# Designing a nanobody against a Devosia gene transfer agent family protein

The target, a gene transfer agent family protein from Devosia: MHNAFFGDRERDFSLTPHLIPELEKLTGKEIAAIIEGTRRMGYAEMVHAVRLGLIGAGAHPQEAAELVQTYVEAHPLGELHLLALNILTDLWTGTSEGVTDEVAA

The starting nanobody, numbered sequentially like the target: QVQLQESGGGLVQPGGSLRLSCAASGRIPRNNIRSWFRQAPGKEREFVAVAFSGNIFTFYADSVQGRFTVSRDDAKNTVYLQMNSLKPEDTAVYYCAISESPSIRRGSAYWGQGTQVTVSS

Predicted structure:
């Protein structure tokens, strides 16, 4: 799960593995190509990853679509890019909430 | 609190290679980003490379693209910078940094003390 200020408040993003088939359908690409496309600032890849990230964190599909549409009209593509990179990084590495704190003795 | 320890700097001929390492210890942020920066005498510190968790995404300054490779070993909390085809203009103190993922556009960054890289005949 990733948290970022998005629109008018902080929002959660969680592109869960069960949404991978939907992401692949929406982009017409396999997950590896979606990851590479996002690296290259592929617009469809970035938009769908962010929108499905909102849906996966509990947003209603229509609300998620409207939030993303408003966001891309008001913000530089570089901000969308960074957000998509973080969402896909969480998907790729899996959930690390329970094991992420490395405590030096 | 995070402590960073760079190593691997030194003197190398033009065209040579070096591998820098940066080990992190302490309370390492869950969603961290590992970066390399460098600072030549009389210049501002500049971005070199960044790696996201799991090496899924890496990015480079244009000046080092194709010559430098950043990678992470998350099990060892260590980031590496493989520097090939070194040029005199790569001469600088190289710093590693660790920062939290930008969730609110304000991130904490912790810096190492730096390691000197000198490219000279």
């Amino acid at each position: 799960m990733h948290n970022a200020f998005f629109g008018d408040r902080e929002r959660d993003f969680s592109l869960t593995p069960h949404l991978i088939p939907e992401l692949e359908k929406l982009t017409g690409k396999e997950i590896a190509a979606i990851i590479e496309g996002t690296r290259r600032m592929g617009y469809a890849e970035m938009v769908h990853a962010v929108r499905l990230g909102l849906i996966g964190a509990g947003a209603h599909p229509q609300e998620a679509a409207e939030l993303v549409q408003t966001y891309v009209e008001a913000h530089p593509l570089g901000e969308l890019h960074l957000l998509a990179l973080n969402i896909l990084t969480d998907l790729w590495t899996g959930t690390s909430e329970g094991v992420t704190d490395e405590v030096a003795a | 609190q995070v402590q960073l320890q760079e190593s691997g700097g030194g003197l190398v001929q033009p065209g040579g290679s070096l591998r820098l390492s940066c080990a992190a210890s302490g309370r390492i942020p869950r969603n961290n980003i590992r970066s390399w920066f460098r600072q030549a005498p009389g210049k501002e510190r500049e971005f070199v490379a960044v790696a996201f968790s799991g090496n899924i995404f890496t990015f480079y300054a244009d000046s080092v693209q194709g010559r430098f490779t950043v990678s992470r070993d998350d099990a060892k909390n260590t980031v590496y910078l493989q520097m090939n085809s070194l040029k005199p203009e790569d001469t600088a103190v190289y710093y590693c940094a660790i920062s939290e993922s930008p969730s609110i556009r304000r991130g904490s960054a912790y810096w190492g003390q730096g390691t000197q890289v000198t490219v000279s005949s």

Every structure here is computed, and each verdict on binding comes from assessing those models, not from measurement.

## 1. N32Q

The binder's N32, in CDR1, makes no steady contact with the target. What does lengthening it by one methylene do?

Result: Predicted binding is sharply reduced, and the complex cannot be modelled reliably. The contacts offer no explanation.

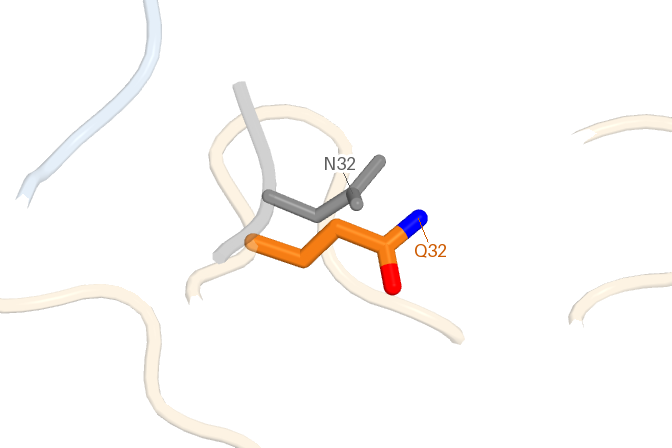
N32Q, with no target residue near enough to draw; close-ups show old side chains in gray, new ones in orange and target residues in blue. Here and below, any dashes link polar atoms that lie close in one sampled model; only those that persist from model to model count as bonds in the text.

## 2. R27K/F52R

In the binder, R27 of CDR1 grazes target D101, while F52 of CDR2 rests on target L82, L85 and T89. How do lysine and arginine fare here?

Result: The pair is predicted to diminish binding greatly, leaving no trustworthy pose. Burying a charge against two leucines is probably costly, though neither mutation is tested alone.

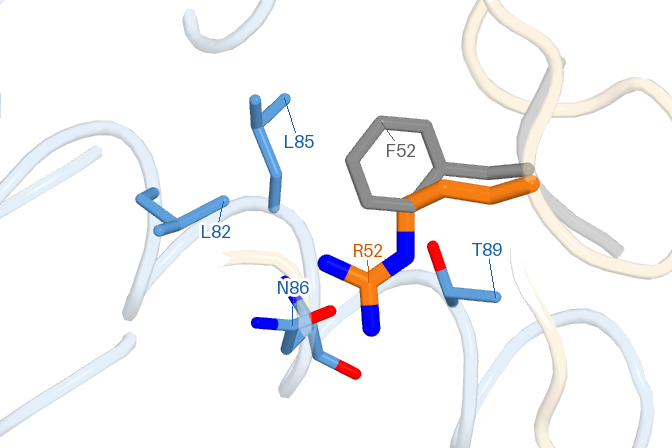
F52R overlaid on the earlier pose, with target L82, L85, N86 and T89.

## 3. S101G

The binder's S101, in CDR3, lightly touches target H2 and N86. What happens without its side chain?

Result: Predicted binding falls steeply, and the nanobody's placement becomes uncertain. Such faint contacts hardly account for this, but serine may help the loop hold its shape.

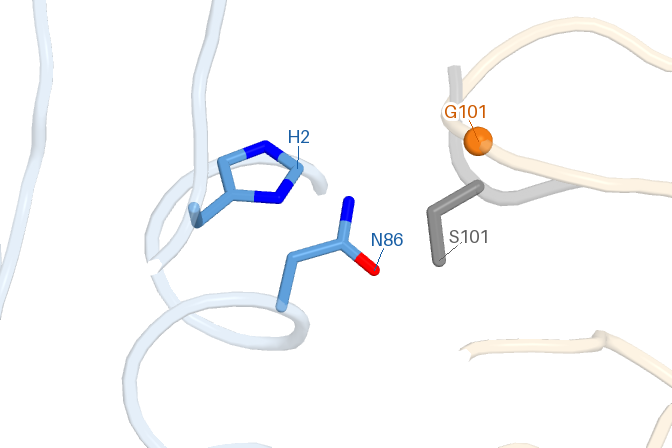
S101G overlaid on the earlier pose, with target H2 and N86.

## 4. F57R

The binder's F57, in CDR2, lies against target I35, R39, L85 and L88. How does arginine suit these neighbours?

Result: Predicted binding is greatly reduced, with no dependable model of the complex. A positive charge is probably unwelcome among hydrophobic residues and beside the target's own arginine.

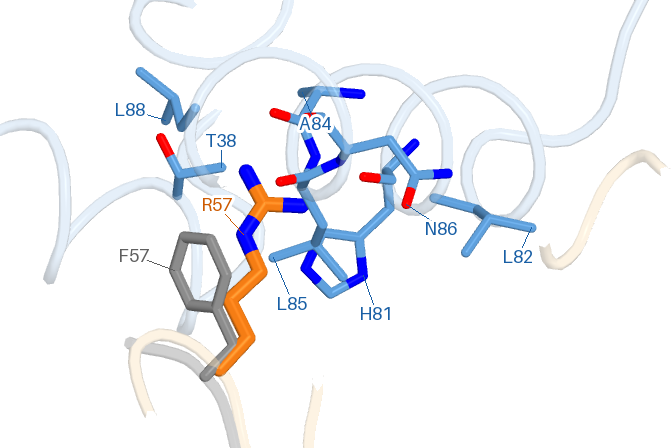
F57R overlaid on the earlier pose, with nearby target residues including L85 and L88.

## 5. F52W/I56S/F57Y

The binder's F52 and F57 share target L85, and its I56 meets target I35, T89 and W92. What comes of two larger aromatics and a small polar residue in CDR2?

Result: Together they are predicted to diminish binding severely, and no convincing pose emerges. Crowding and lost hydrophobic surface are both plausible, but the three effects cannot be separated.

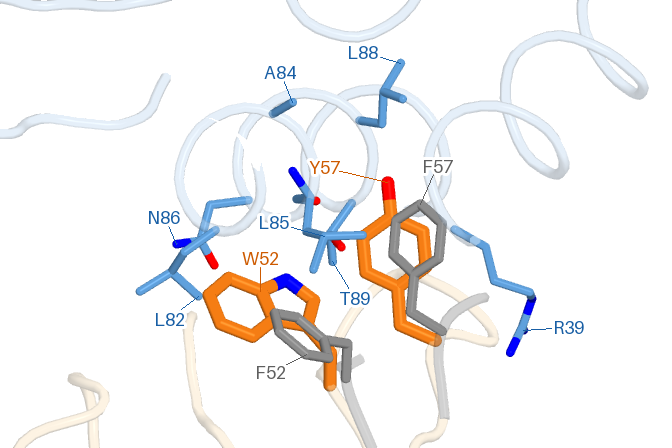
F57Y and F52W overlaid on the earlier pose, with target residues including R39, L82, L85 and T89.

## 6. F57L

Leucine keeps binder position 57 hydrophobic but removes the ring that meets target I35, R39, L85 and L88. How does that trade turn out?

Result: Predicted binding is again much reduced, and the docking is unreliable. Hydrophobicity alone seems insufficient, so the ring's size and flat shape probably matter.

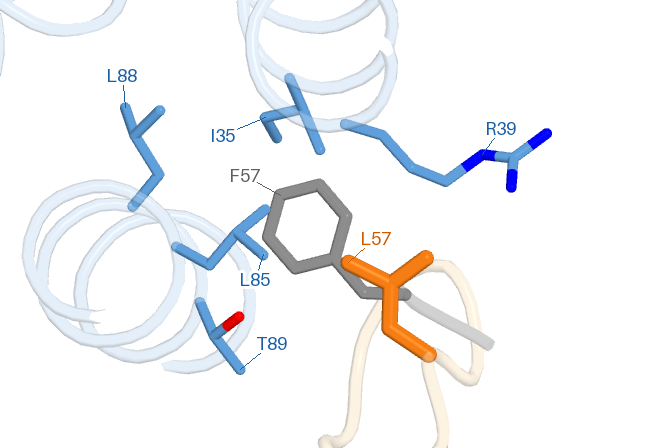
F57L, with target I35, R39, L85, L88 and T89.

## 7. R30S/F52W/F59Y

The binder's R30 leans on target E97, its F52 on target L82, L85 and T89, and its F59 on target H81 and L85. What follows from shortening the arginine and enlarging both aromatics?

Result: Predicted binding drops heavily, and the model settles on no clear arrangement. The larger side chains may fit poorly, though the missing arginine could also contribute.

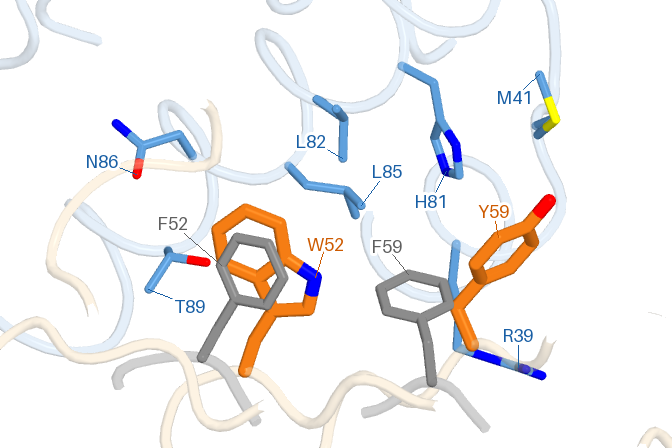
F52W and F59Y, with target residues including H81, L82, L85 and T89.

## 8. I56L

The binder's I56 sits against target I35, T89 and W92. What does moving its branch point do?

Result: Predicted binding is essentially unchanged, so the starting design remains the running best. Binder L56 keeps target W92, gives up I35 and T89, and hydrogen-bonds through its backbone to target R39. Binder N31 also bonds to the backbone of target M1. The gains and losses may simply cancel.

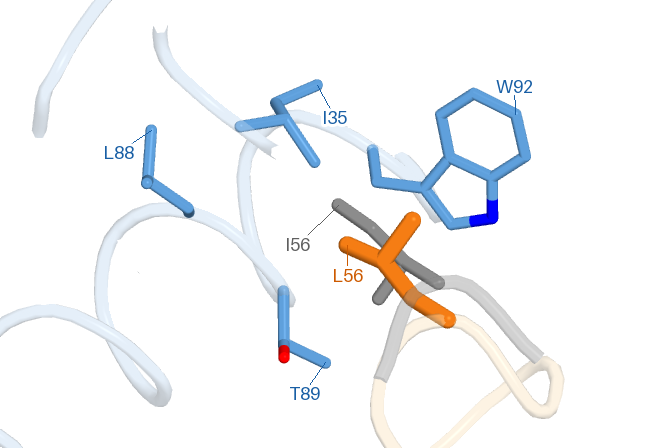
I56L, with target I35, L88, T89 and W92.

## 9. S53R/G107E

The binder's S53, in CDR2, just brushes target T89 and T93, and its G107, in CDR3, has no lasting contact. What do two charged side chains bring?

Result: Predicted binding is improved, and this design becomes the running best. Binder R53 forms a salt bridge with target D90 and a hydrogen bond with target T93, while binder E107 stays out of contact. The pose shifts, and binder P102 leaves target L82. Arginine's reach toward polar partners is a likely benefit, although the pair shares the credit.

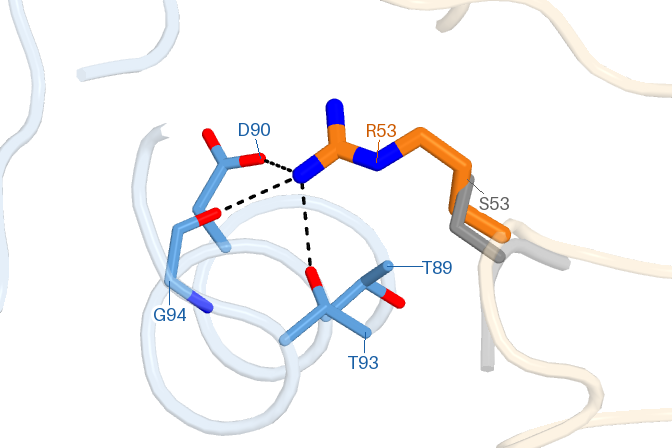
S53R, with target T89, D90, T93 and G94.

## 10. P102G

In the running best, the binder's P102 in CDR3 only skims target H2 and A4. What happens when rigid proline becomes flexible glycine?

Result: The mutation is predicted to boost binding and is carried forward. Binder G102 still grazes target H2, and binder S101 loses a hydrogen bond to target N86. These contacts do not explain the gain; a freer backbone may let the loop settle more comfortably.

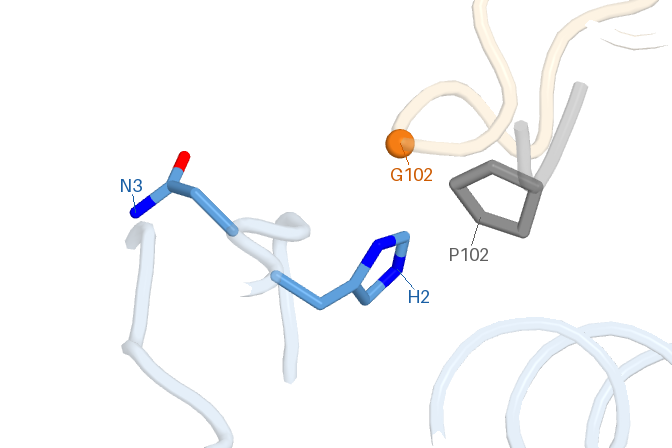
P102G, with the old binder overlaid on the new pose, beside target H2 and N3.

## 11. F57L

The binder's F57 still contacts target I35, R39, L85 and L88. How does leucine fare now that S53R/P102G/G107E are present?

Result: Predicted binding is once more greatly reduced, without a credible pose. The same outcome in two backgrounds suggests that leucine cannot fill this site as the ring does.

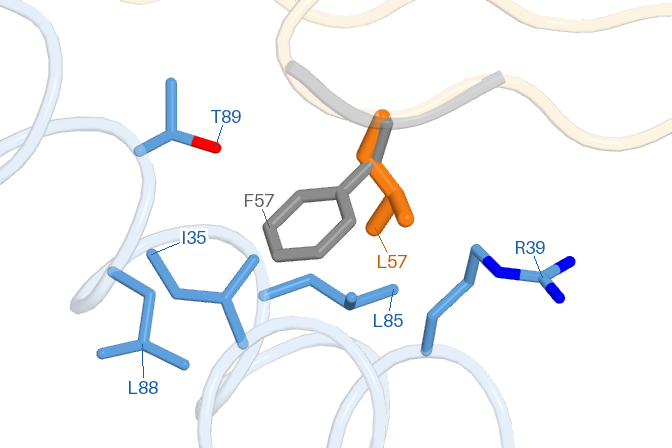
F57L overlaid on the earlier pose, with target I35, R39, L85, L88 and T89.

## 12. F59Y

The binder's F59 now lies against target R39, H81 and L85. What does one added hydroxyl do?

Result: It is predicted to diminish binding substantially. Yet binder Y59 keeps all three neighbours and hydrogen-bonds to the backbone of target R39, and binder R30 gains contact with target T100. The contacts do not reveal the cost; perhaps the new bond fails to repay stripping water from the hydroxyl.

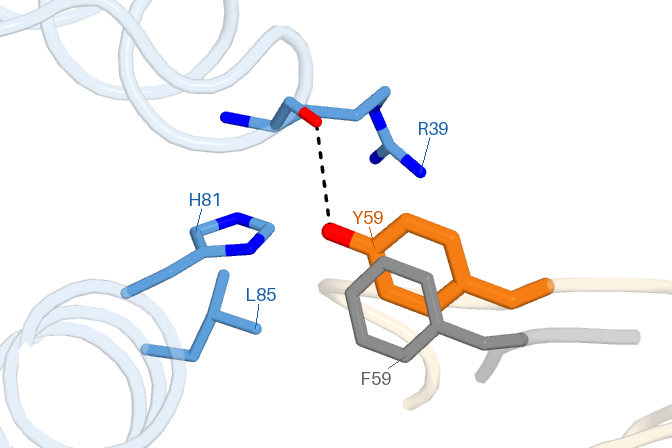
F59Y, with target R39, H81 and L85.

## 13. P29S

The binder's P29, in CDR1, has no steady partner on the target. What is the effect of serine here?

Result: Predicted binding is improved, and P29S joins the running best. Binder S29 has no steady partner either, but binder I104 in CDR3 now rests on target L82. The effect is presumably indirect, perhaps through a rearrangement of the loops.

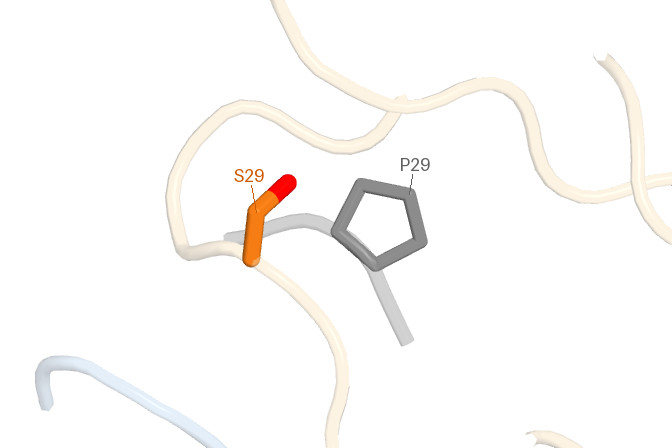
P29S, with no target residue near enough to draw.

## 14. N32Q

The binder's N32 still makes no lasting target contact. How does glutamine behave in this background?

Result: Predicted binding is strongly reduced, and binder Q32 finds no stable partner. Binder R30 gains a salt bridge with target D101, and binder R53 a hydrogen bond to the backbone of target G94. However, the backbone of binder G102 loses its bond to target N86. In this setting, glutamine may disturb the loops without engaging the target itself.

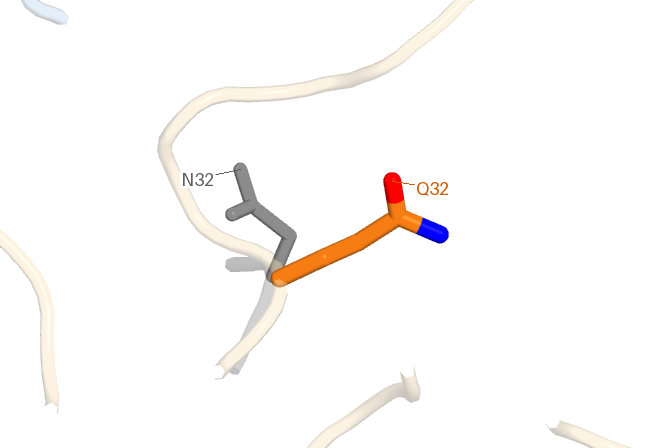
N32Q, with no target residue near enough to draw.

## 15. R30Q/R53T/F57A

The binder's R30 barely reaches target G98, its R53 touches and hydrogen-bonds to target T93, and its F57 covers target I35, R39, L85 and L88. What if all three become smaller?

Result: A large loss of binding is predicted, and the pose is too uncertain to read. Removing the ring is a likely contributor, given the F57L designs, but the other mutations may add to it.

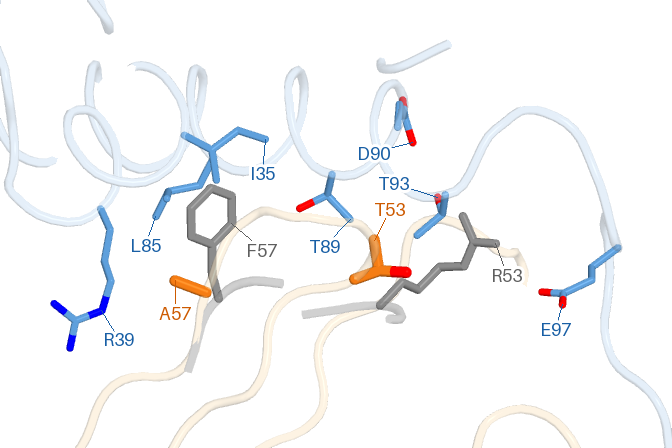
F57A and R53T overlaid on the earlier pose, with target residues including I35, R39, L85, D90 and T93.

## 16. N32Q/R106E/A109L

None of the binder's N32, R106 and A109 holds a steady target contact. What happens when glutamine in CDR1 arrives alongside two CDR3 mutations?

Result: Predicted binding is improved, and all three enter the running best. Binder Q32 now hydrogen-bonds to target D90 and to both the side chain and backbone of N86, while resting on target T89. Binder F52 also gains target T89, and binder R30 and R53 bond to the backbones of target M1 and G94, respectively.

Binder E106 and L109 make no steady contact. Since N32Q alone sharply reduces predicted binding in this same background, one or both probably help position the glutamine, perhaps by reshaping CDR3.

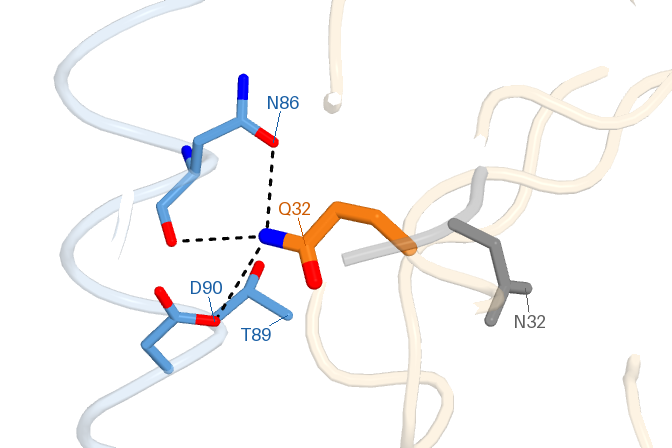
N32Q, with target N86, T89 and D90.

## 17. R53S

The binder's R53 lies on target T93 and hydrogen-bonds to T93, S96 and the backbone of G94. What does restoring the original serine do?

Result: The reversion is predicted to diminish binding greatly. Binder S53 only grazes target T89 and T93, and the pose shifts. Binder R30 loses its links to target M1 and D90, and binder Q32 its bond to the backbone of target N86. This single mutation suggests that the arginine steadies a polar network extending beyond its own contacts.

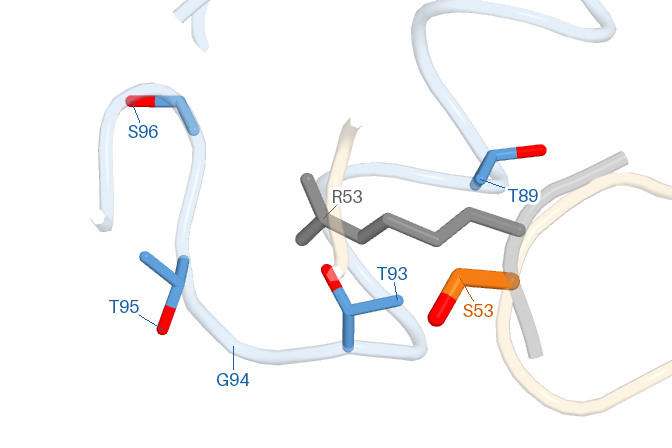
R53S, with target T89, T93, G94, T95 and S96.

## What this target wants from a binder

The best design overall is design 16, which carries P29S/N32Q/S53R/P102G/R106E/G107E/A109L. Its interface is modelled with confidence, and its predicted binding is greatly improved over the start.

Its sequence: QVQLQESGGGLVQPGGSLRLSCAASGRISRNQIRSWFRQAPGKEREFVAVAFRGNIFTFYADSVQGRFTVSRDDAKNTVYLQMNSLKPEDTAVYYCAISESGSIREESLYWGQGTQVTVSS

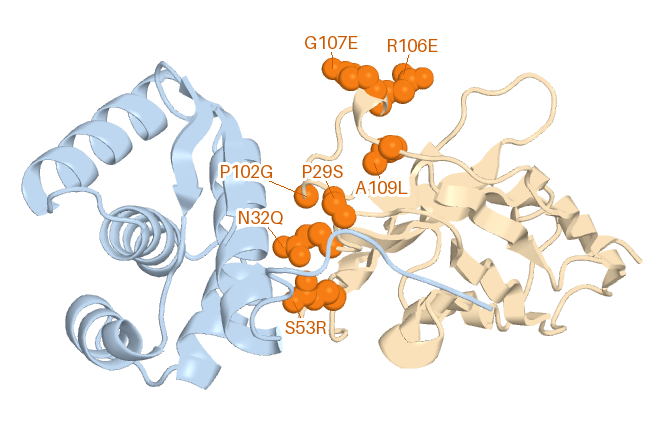
The final complex, with the target in pale blue, the binder in pale orange and side chains that differ from the start as orange spheres.

The predictions favor a hydrophobic core on the target helices bearing I35, L82, L85, L88 and W92. Binder F52, I56, F57 and F59 supply it, joined by I104. Phenylalanine is preferred to leucine or arginine at binder position 57 and to tyrosine at 59. Position 56 accepts isoleucine or leucine, while replacements at 52 are seen only in combinations, all unfavorable.

Beside this core, the models favor long polar side chains. Binder R53 reaches target T93, G94 and S96, and binder R30 pairs with target D90. Binder Q32 engages target N86 and D90, but is favored only in the company of R106E/A109L. At the edge, binder R27 pairs with target D101, and binder I28 bonds backbone to backbone with target E102.

In the binder's loops, the predictions prefer serine at 29 and glycine at 102 to proline. They argue against glycine at 101, shortening R53, and bringing charge into the aromatic core. An added hydrogen bond is not enough by itself to improve predicted binding, as F59Y shows.